# Mutating a minibinder against an Albimonas regulator

The target is a putative transcriptional regulator from Albimonas, possibly just one domain of it. Its site combines helices with neighboring loops, and the binder is a helical protein of 72 residues.

Target sequence: MSTLARYRAEKGETQADFAARLGITQGFVSQLEKGRARPSLELAKRIEDATNGAVQMNSWFDALPSSETLAAE

Starting binder: SVARPYREIRRRVKNKGDISRFISEYVARVSAERKAAAAAAGGAPPPEDELLQGPTDEDLAIWLAYRDINNQ

Predicted starting complex, target first:
């Protein structure tokens, strides 16, 4: 379960309600939680701010390549 | 490629306070650029979903620097 899905369940907030707060679609929230979409840095920061730090930017690190992959350029 | 931007950021930004400020400034800049581009286009703005999908290569380099600095 993604950190965002955990946050929403704890707060009793639906995907649609969260999406409306962020100004994005419910489908995009669903894709983010399933790991099927990756947020921009801007969106990750907006989510962190909108959740008062409960869903931190680094919670999306599973969707990022390792530093070792960067060295293989 | 993200490797060169990542190395450049890591040379310039050394601690948690500096990377947090760098990210805040970057996000403010790209948000302002996005809004200015939409206004200049004169049409209905595109849905934010399309503009907030990521990460771009620059996003990714910054994000990986953030991860590494915060894990130090």
């Amino acid at each position: 379960m993604s950190t965002l899905a955990r946050y929403r369940a704890e707060k009793g907030e639906t995907q649609a309600d969260f999406a409306a707060r962020l100004g994005i679609t419910q489908g995009f929230v669903s894709q983010l939680e399933k790991g099927r979409a990756r947020p921009s840095l801007e969106l990750a920061k907006r989510i962190e701010d909108a959740t008062n730090g409960a869903v931190q930017m680094n919670s999306w690190f599973d969707a990022l390549p390792s530093s070792e992959t960067l060295a293989a350029e | 490629s993200v490797a060169r931007p990542y190395r450049e950021i890591r040379r310039r930004v050394k601690n948690k306070g500096d990377i947090s400020r760098f990210i805040s400034e970057y996000v403010a800049r790209v948000s302002a650029e996005r809004k200015a581009a939409a206004a200049a286009a004169g049409g209905a703005p595109p849905p934010e979903d399309e503009l907030l999908q990521g990460p771009t290569d620059e996003d990714l380099a910054i994000w990986l620097a953030y991860r590494d600095i915060n894990n130090q």

All structures and changes in binding described here come from computation, not experiment. Mutations are always in the binder, and target residues are marked as such. Each variant is built on and compared with the baseline, the best design so far.

## Around the target's central segment

What follows from L52R/D59Y, given that L52 hydrogen-bonds through its backbone to target S40 and touches target E42 and L43, while D59 rests on target L41 and hydrogen-bonds to its backbone? Predicted affinity decreases sharply, and no reliable bound structure emerges. Either larger side chain might disrupt these contacts, but their effects cannot be separated.

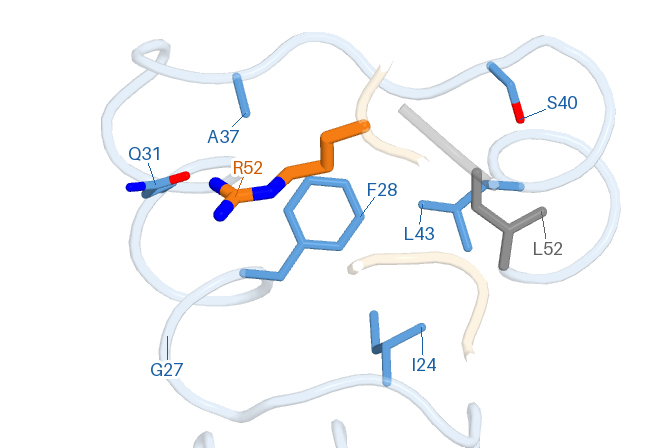
L52R is overlaid on the earlier pose near target F28, S40 and L43, with the old side chain gray, the new one orange and target residues blue. Dashes in these pictures mark polar contacts in a single prediction; the text counts only contacts that most of the models share.

How does E48K, which reverses a charge salt-bridged to target R46, fare? Predicted binding is about the same. K48 only grazes target G23 and I24, while binder V27 and R67 gain contacts with target L41 and L64, respectively. The salt bridge appears dispensable.

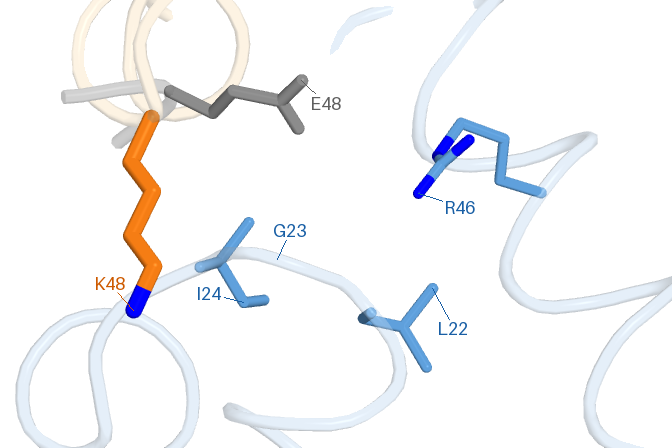
E48K is shown with target G23, I24 and R46.

What does S1F/D59V do, replacing a serine that brushes target E73 and the aspartate bonded to target L41? This variant is predicted to bind far worse and has no dependable pose. Valine's side chain cannot hydrogen-bond, a plausible cause, though S1F may contribute.

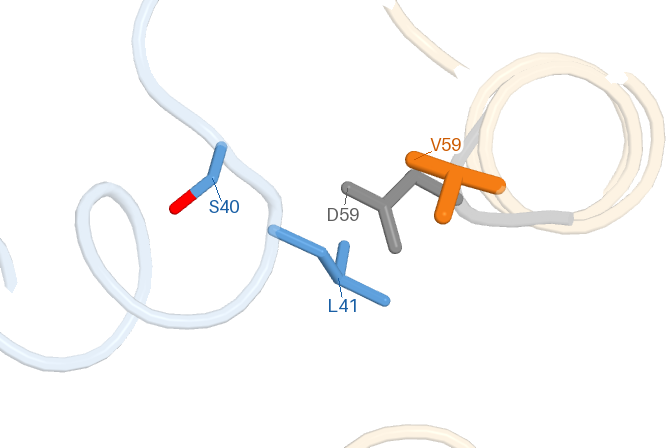
D59V is shown with target S40 and L41.

What if D59Q puts a neutral amide at that same contact with target L41? The modelled interaction holds steady. Q59 keeps both the packing and the backbone hydrogen bond, and binder Y66 reaches target M57. The negative charge therefore seems unnecessary here.

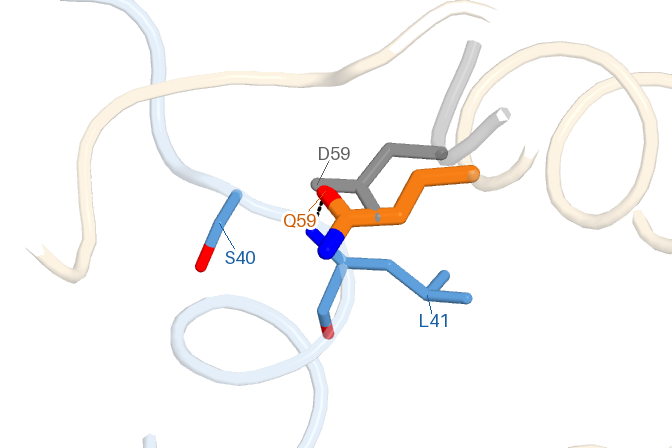
D59Q appears beside target S40 and L41.

In the binder's second helix, I23 lies against target M57 and Y26 against target L41, so what comes of I23K/Y26F? Predicted binding is much weaker, with no trustworthy placement of the binder. A charge beside nonpolar methionine may be costly, but loss of the tyrosine hydroxyl could also matter.

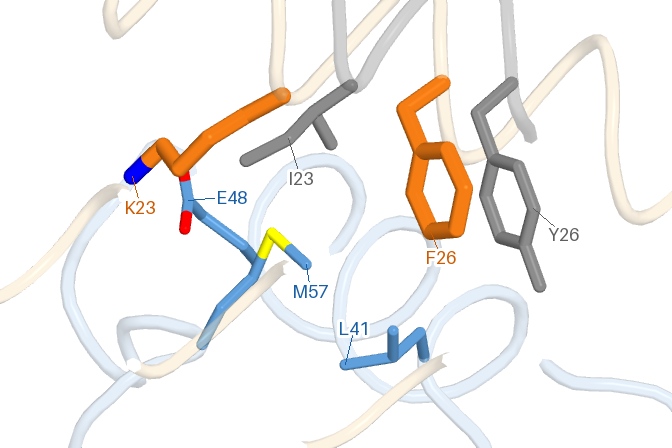
I23K/Y26F is shown with target L41, E48 and M57.

What happens when L52M replaces the leucine contacting target S40, E42 and L43? Predicted affinity hardly moves. M52 settles against target I24, T25 and F28 instead, while binder V27 gains target L41 and binder L60 loses target P65. The new packing may offset the losses.

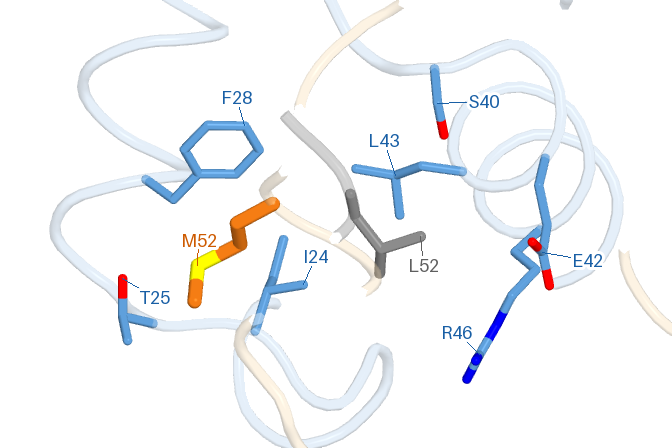
L52M appears among target I24, T25, F28, S40 and L43.

## The target's C-terminal stretch

Does D68L, at a residue hydrogen-bonded to target S67, alter the interaction? The variant is predicted to bind about equally well. L68 has no stable partner, and binder L60 leaves target P65. Compensation may come from binder P55 and R67 making new contacts with target F61, and binder Y66 with target M57.

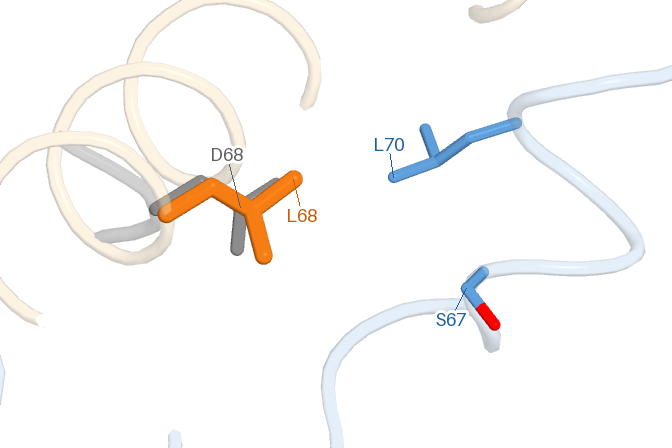
D68L is shown with target S67 and L70.

What about Y6H, where the first helix's tyrosine skims target S67? Predicted binding is essentially unchanged. H6 makes no lasting contact, and binder Y66 picks up target M57. The original light touch probably contributes little.

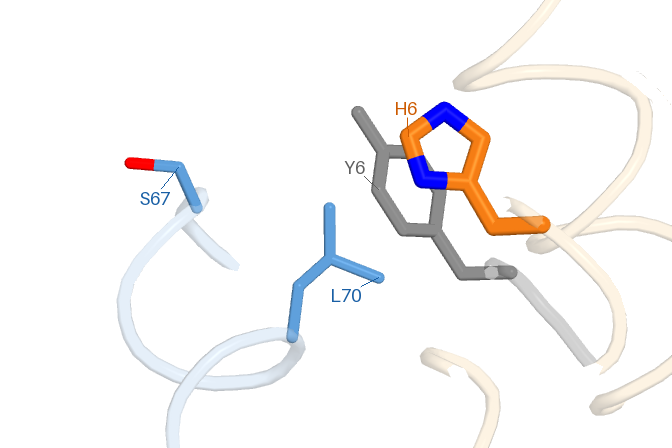
Y6H is shown with target S67 and L70.

## The central segment and its neighboring helix

How does G54L/Y66H fare, given that G54 shares a backbone hydrogen bond with target R38 and Y66 leans on target F61? The modelled interaction gets far weaker, leaving no reliable pose. Leucine may crowd a close backbone approach, or histidine may suit the phenylalanine less well; neither mutation is tested alone.

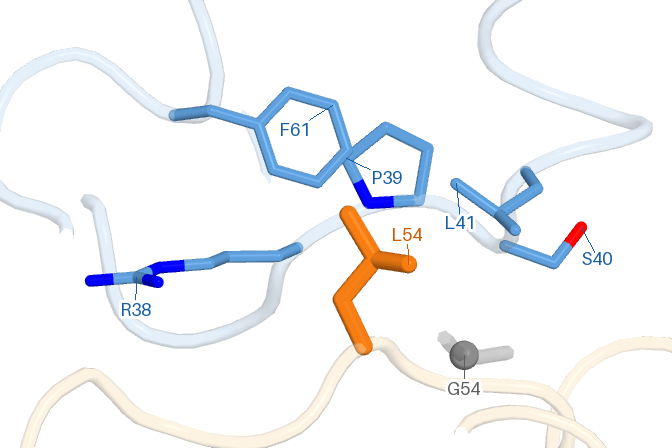
G54L appears with target R38, P39, S40, L41 and F61.

What results from S1H/D59L, which changes the residues lightly touching target E73 and bonded to target L41? Predicted affinity decreases steeply, and the binder cannot be placed with confidence. Loss of the side-chain hydrogen bond is again a suspect, although two mutations are involved.

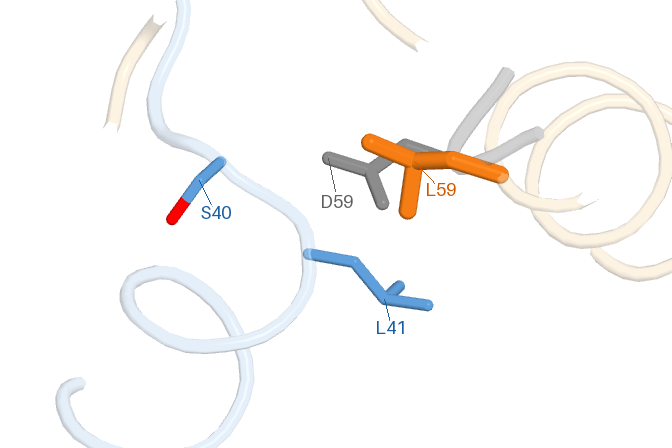
D59L is shown with target S40 and L41.

What does Q53R do at a third-helix position resting on target F28? Predicted binding is stronger, and this variant replaces the starting design as the baseline. R53 still meets target F28, binder P47 gains target T25, and binder E48 forms a backbone hydrogen bond with target G23. Arginine may pair favorably with the aromatic ring and help seat the helix.

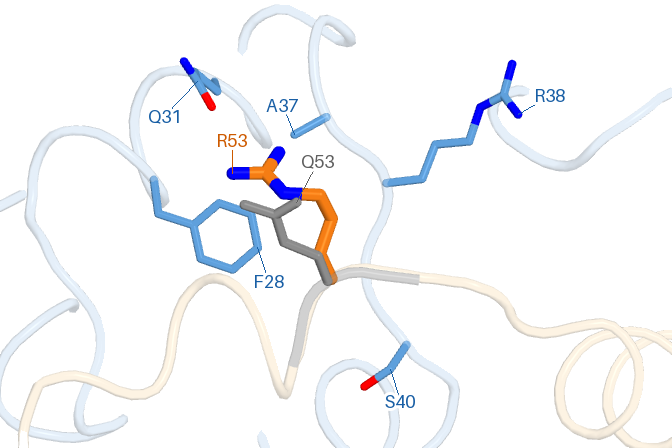
Q53R is shown with target F28, Q31 and R38.

With Q53R in place, what is the effect of V30A, which shortens a side chain just reaching target E42? Predicted affinity stays level. Alanine makes similarly faint contact, suggesting that valine's extra bulk adds little.

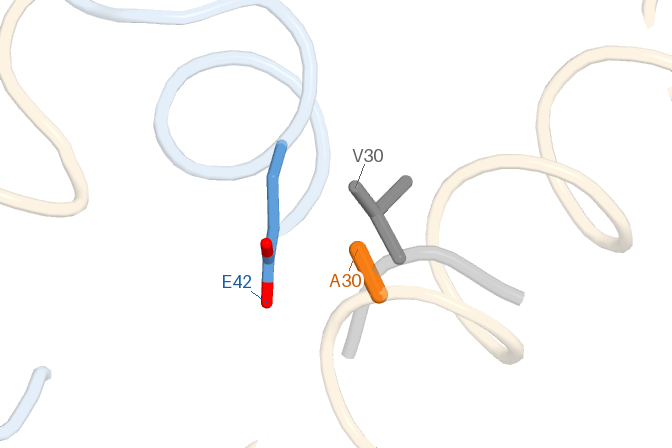
V30A appears beside target E42.

How does D59L behave as a single mutation at the hydrogen bond to target L41? It is predicted to bind far worse, with no credible bound arrangement. This time the loss belongs to position 59. Since glutamine is tolerated, the likely requirement is a well-placed side-chain oxygen that accepts a hydrogen bond from the target's backbone.

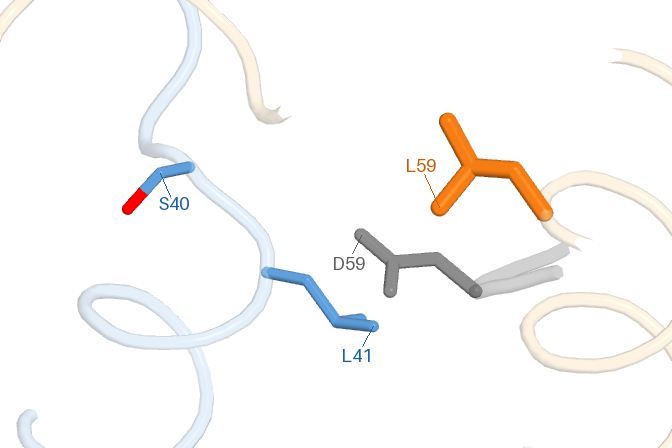
D59L is drawn next to target S40 and L41.

## The rim of the interface

What follows from P45L/P55D in the binder's loops, where P45 has no steady partner and P55 lies against target R38, L64 and P65? Predicted affinity increases greatly, and both mutations join the baseline. Neither new residue holds a target contact. Binder I23 and V27 gain target L41, and the G54 backbone gains a hydrogen bond to target R38, while some contacts with target K45, L64 and E73 disappear. Removing rigid prolines may let the helices settle differently, but neither mutation can be credited alone.

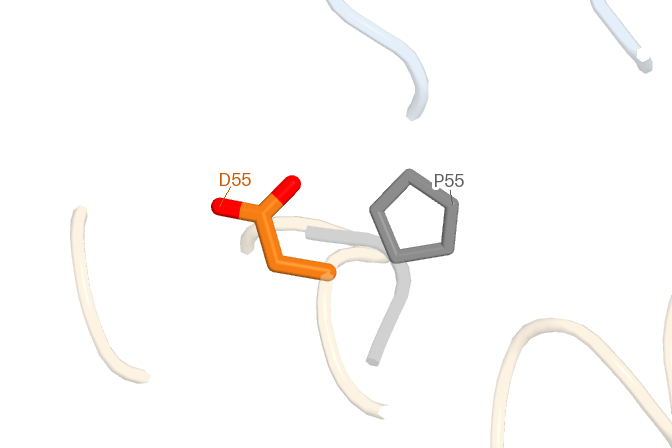
P55D is shown with the old binder overlaid on the new pose and no target residue near enough to draw.

Does L51F, enlarging a residue that brushes target S40, make a difference? The modelled interaction remains much the same. Phenylalanine also only skims that serine, so the ring apparently finds nothing more to grip.

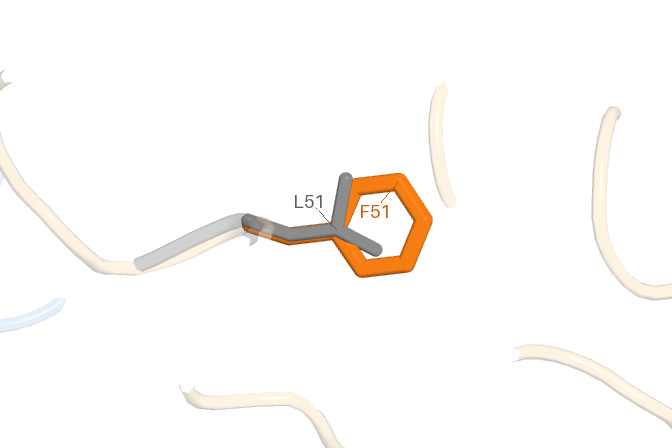
L51F is shown with no target residue close enough to draw.

What happens with K35E, a charge reversal at a second-helix position without steady target contact? The variant is predicted to bind better and becomes the baseline. E35 also lacks a partner. Binder V27, E48 and E50 gain packing against target K45, T25 and I24, respectively. Meanwhile, the salt bridges from binder R34 and E48 to target E42 and R46 vanish, as does binder D49's hydrogen bond to the backbone of target T25. The effect seems indirect, and these contacts do not clearly explain it.

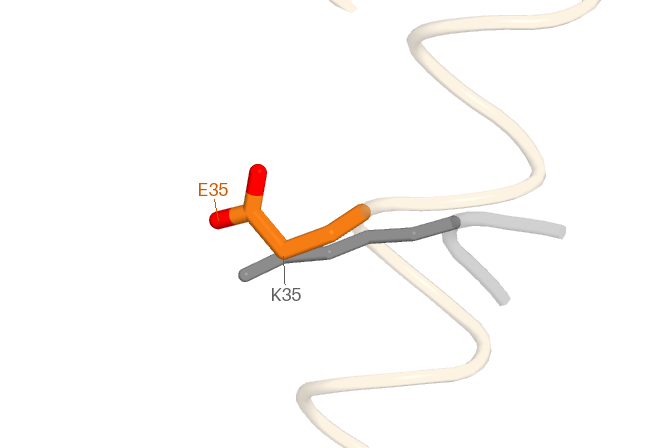
K35E is shown with no target residue in drawing range.

## What the target wants from a binder

The best design overall carries K35E/P45L/Q53R/P55D and is predicted to bind far better than the start, with a confidently modelled interface.

Final binder: SVARPYREIRRRVKNKGDISRFISEYVARVSAEREAAAAAAGGALPPEDELLRGDTDEDLAIWLAYRDINNQ

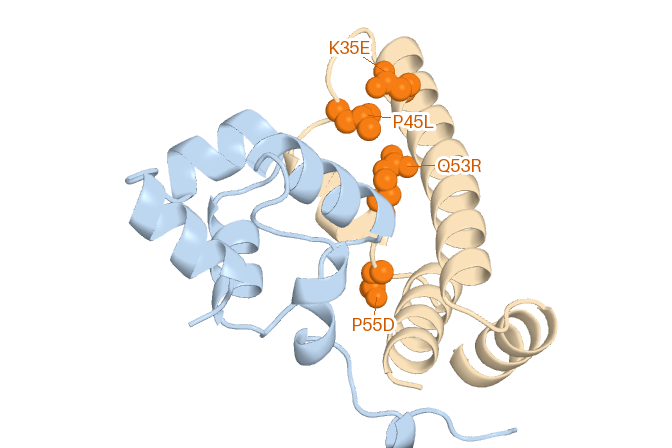
The whole final complex shows the target in pale blue and the binder in pale orange, with the K35E/P45L/Q53R/P55D side chains as orange spheres.

The predictions favor a nonpolar core in which binder I23, Y26, V27 and I62 surround target L41. Binder W63 spans target L41, M57, W60 and F61, while binder L60, L64, Y66 and R67 cover the patch around target F61, L64 and P65. These roles rest on modelled contacts, as none of these positions is mutated alone.

The clearest preference is for a hydrogen-bond acceptor, aspartate or glutamine, at binder position 59, facing the backbone of target L41. The predictions also favor arginine at 53, glutamate at 35, and leucine at 45 together with aspartate at 55. None of these four has a steady target contact in the final model, so they may act by shaping the binder. Binder positions 6, 30, 48, 51, 52 and 68 tolerate the mutations tried, without clear gain.

To preserve predicted binding, avoid hydrophobic replacements at position 59, and avoid the pairs I23K/Y26F and G54L/Y66H.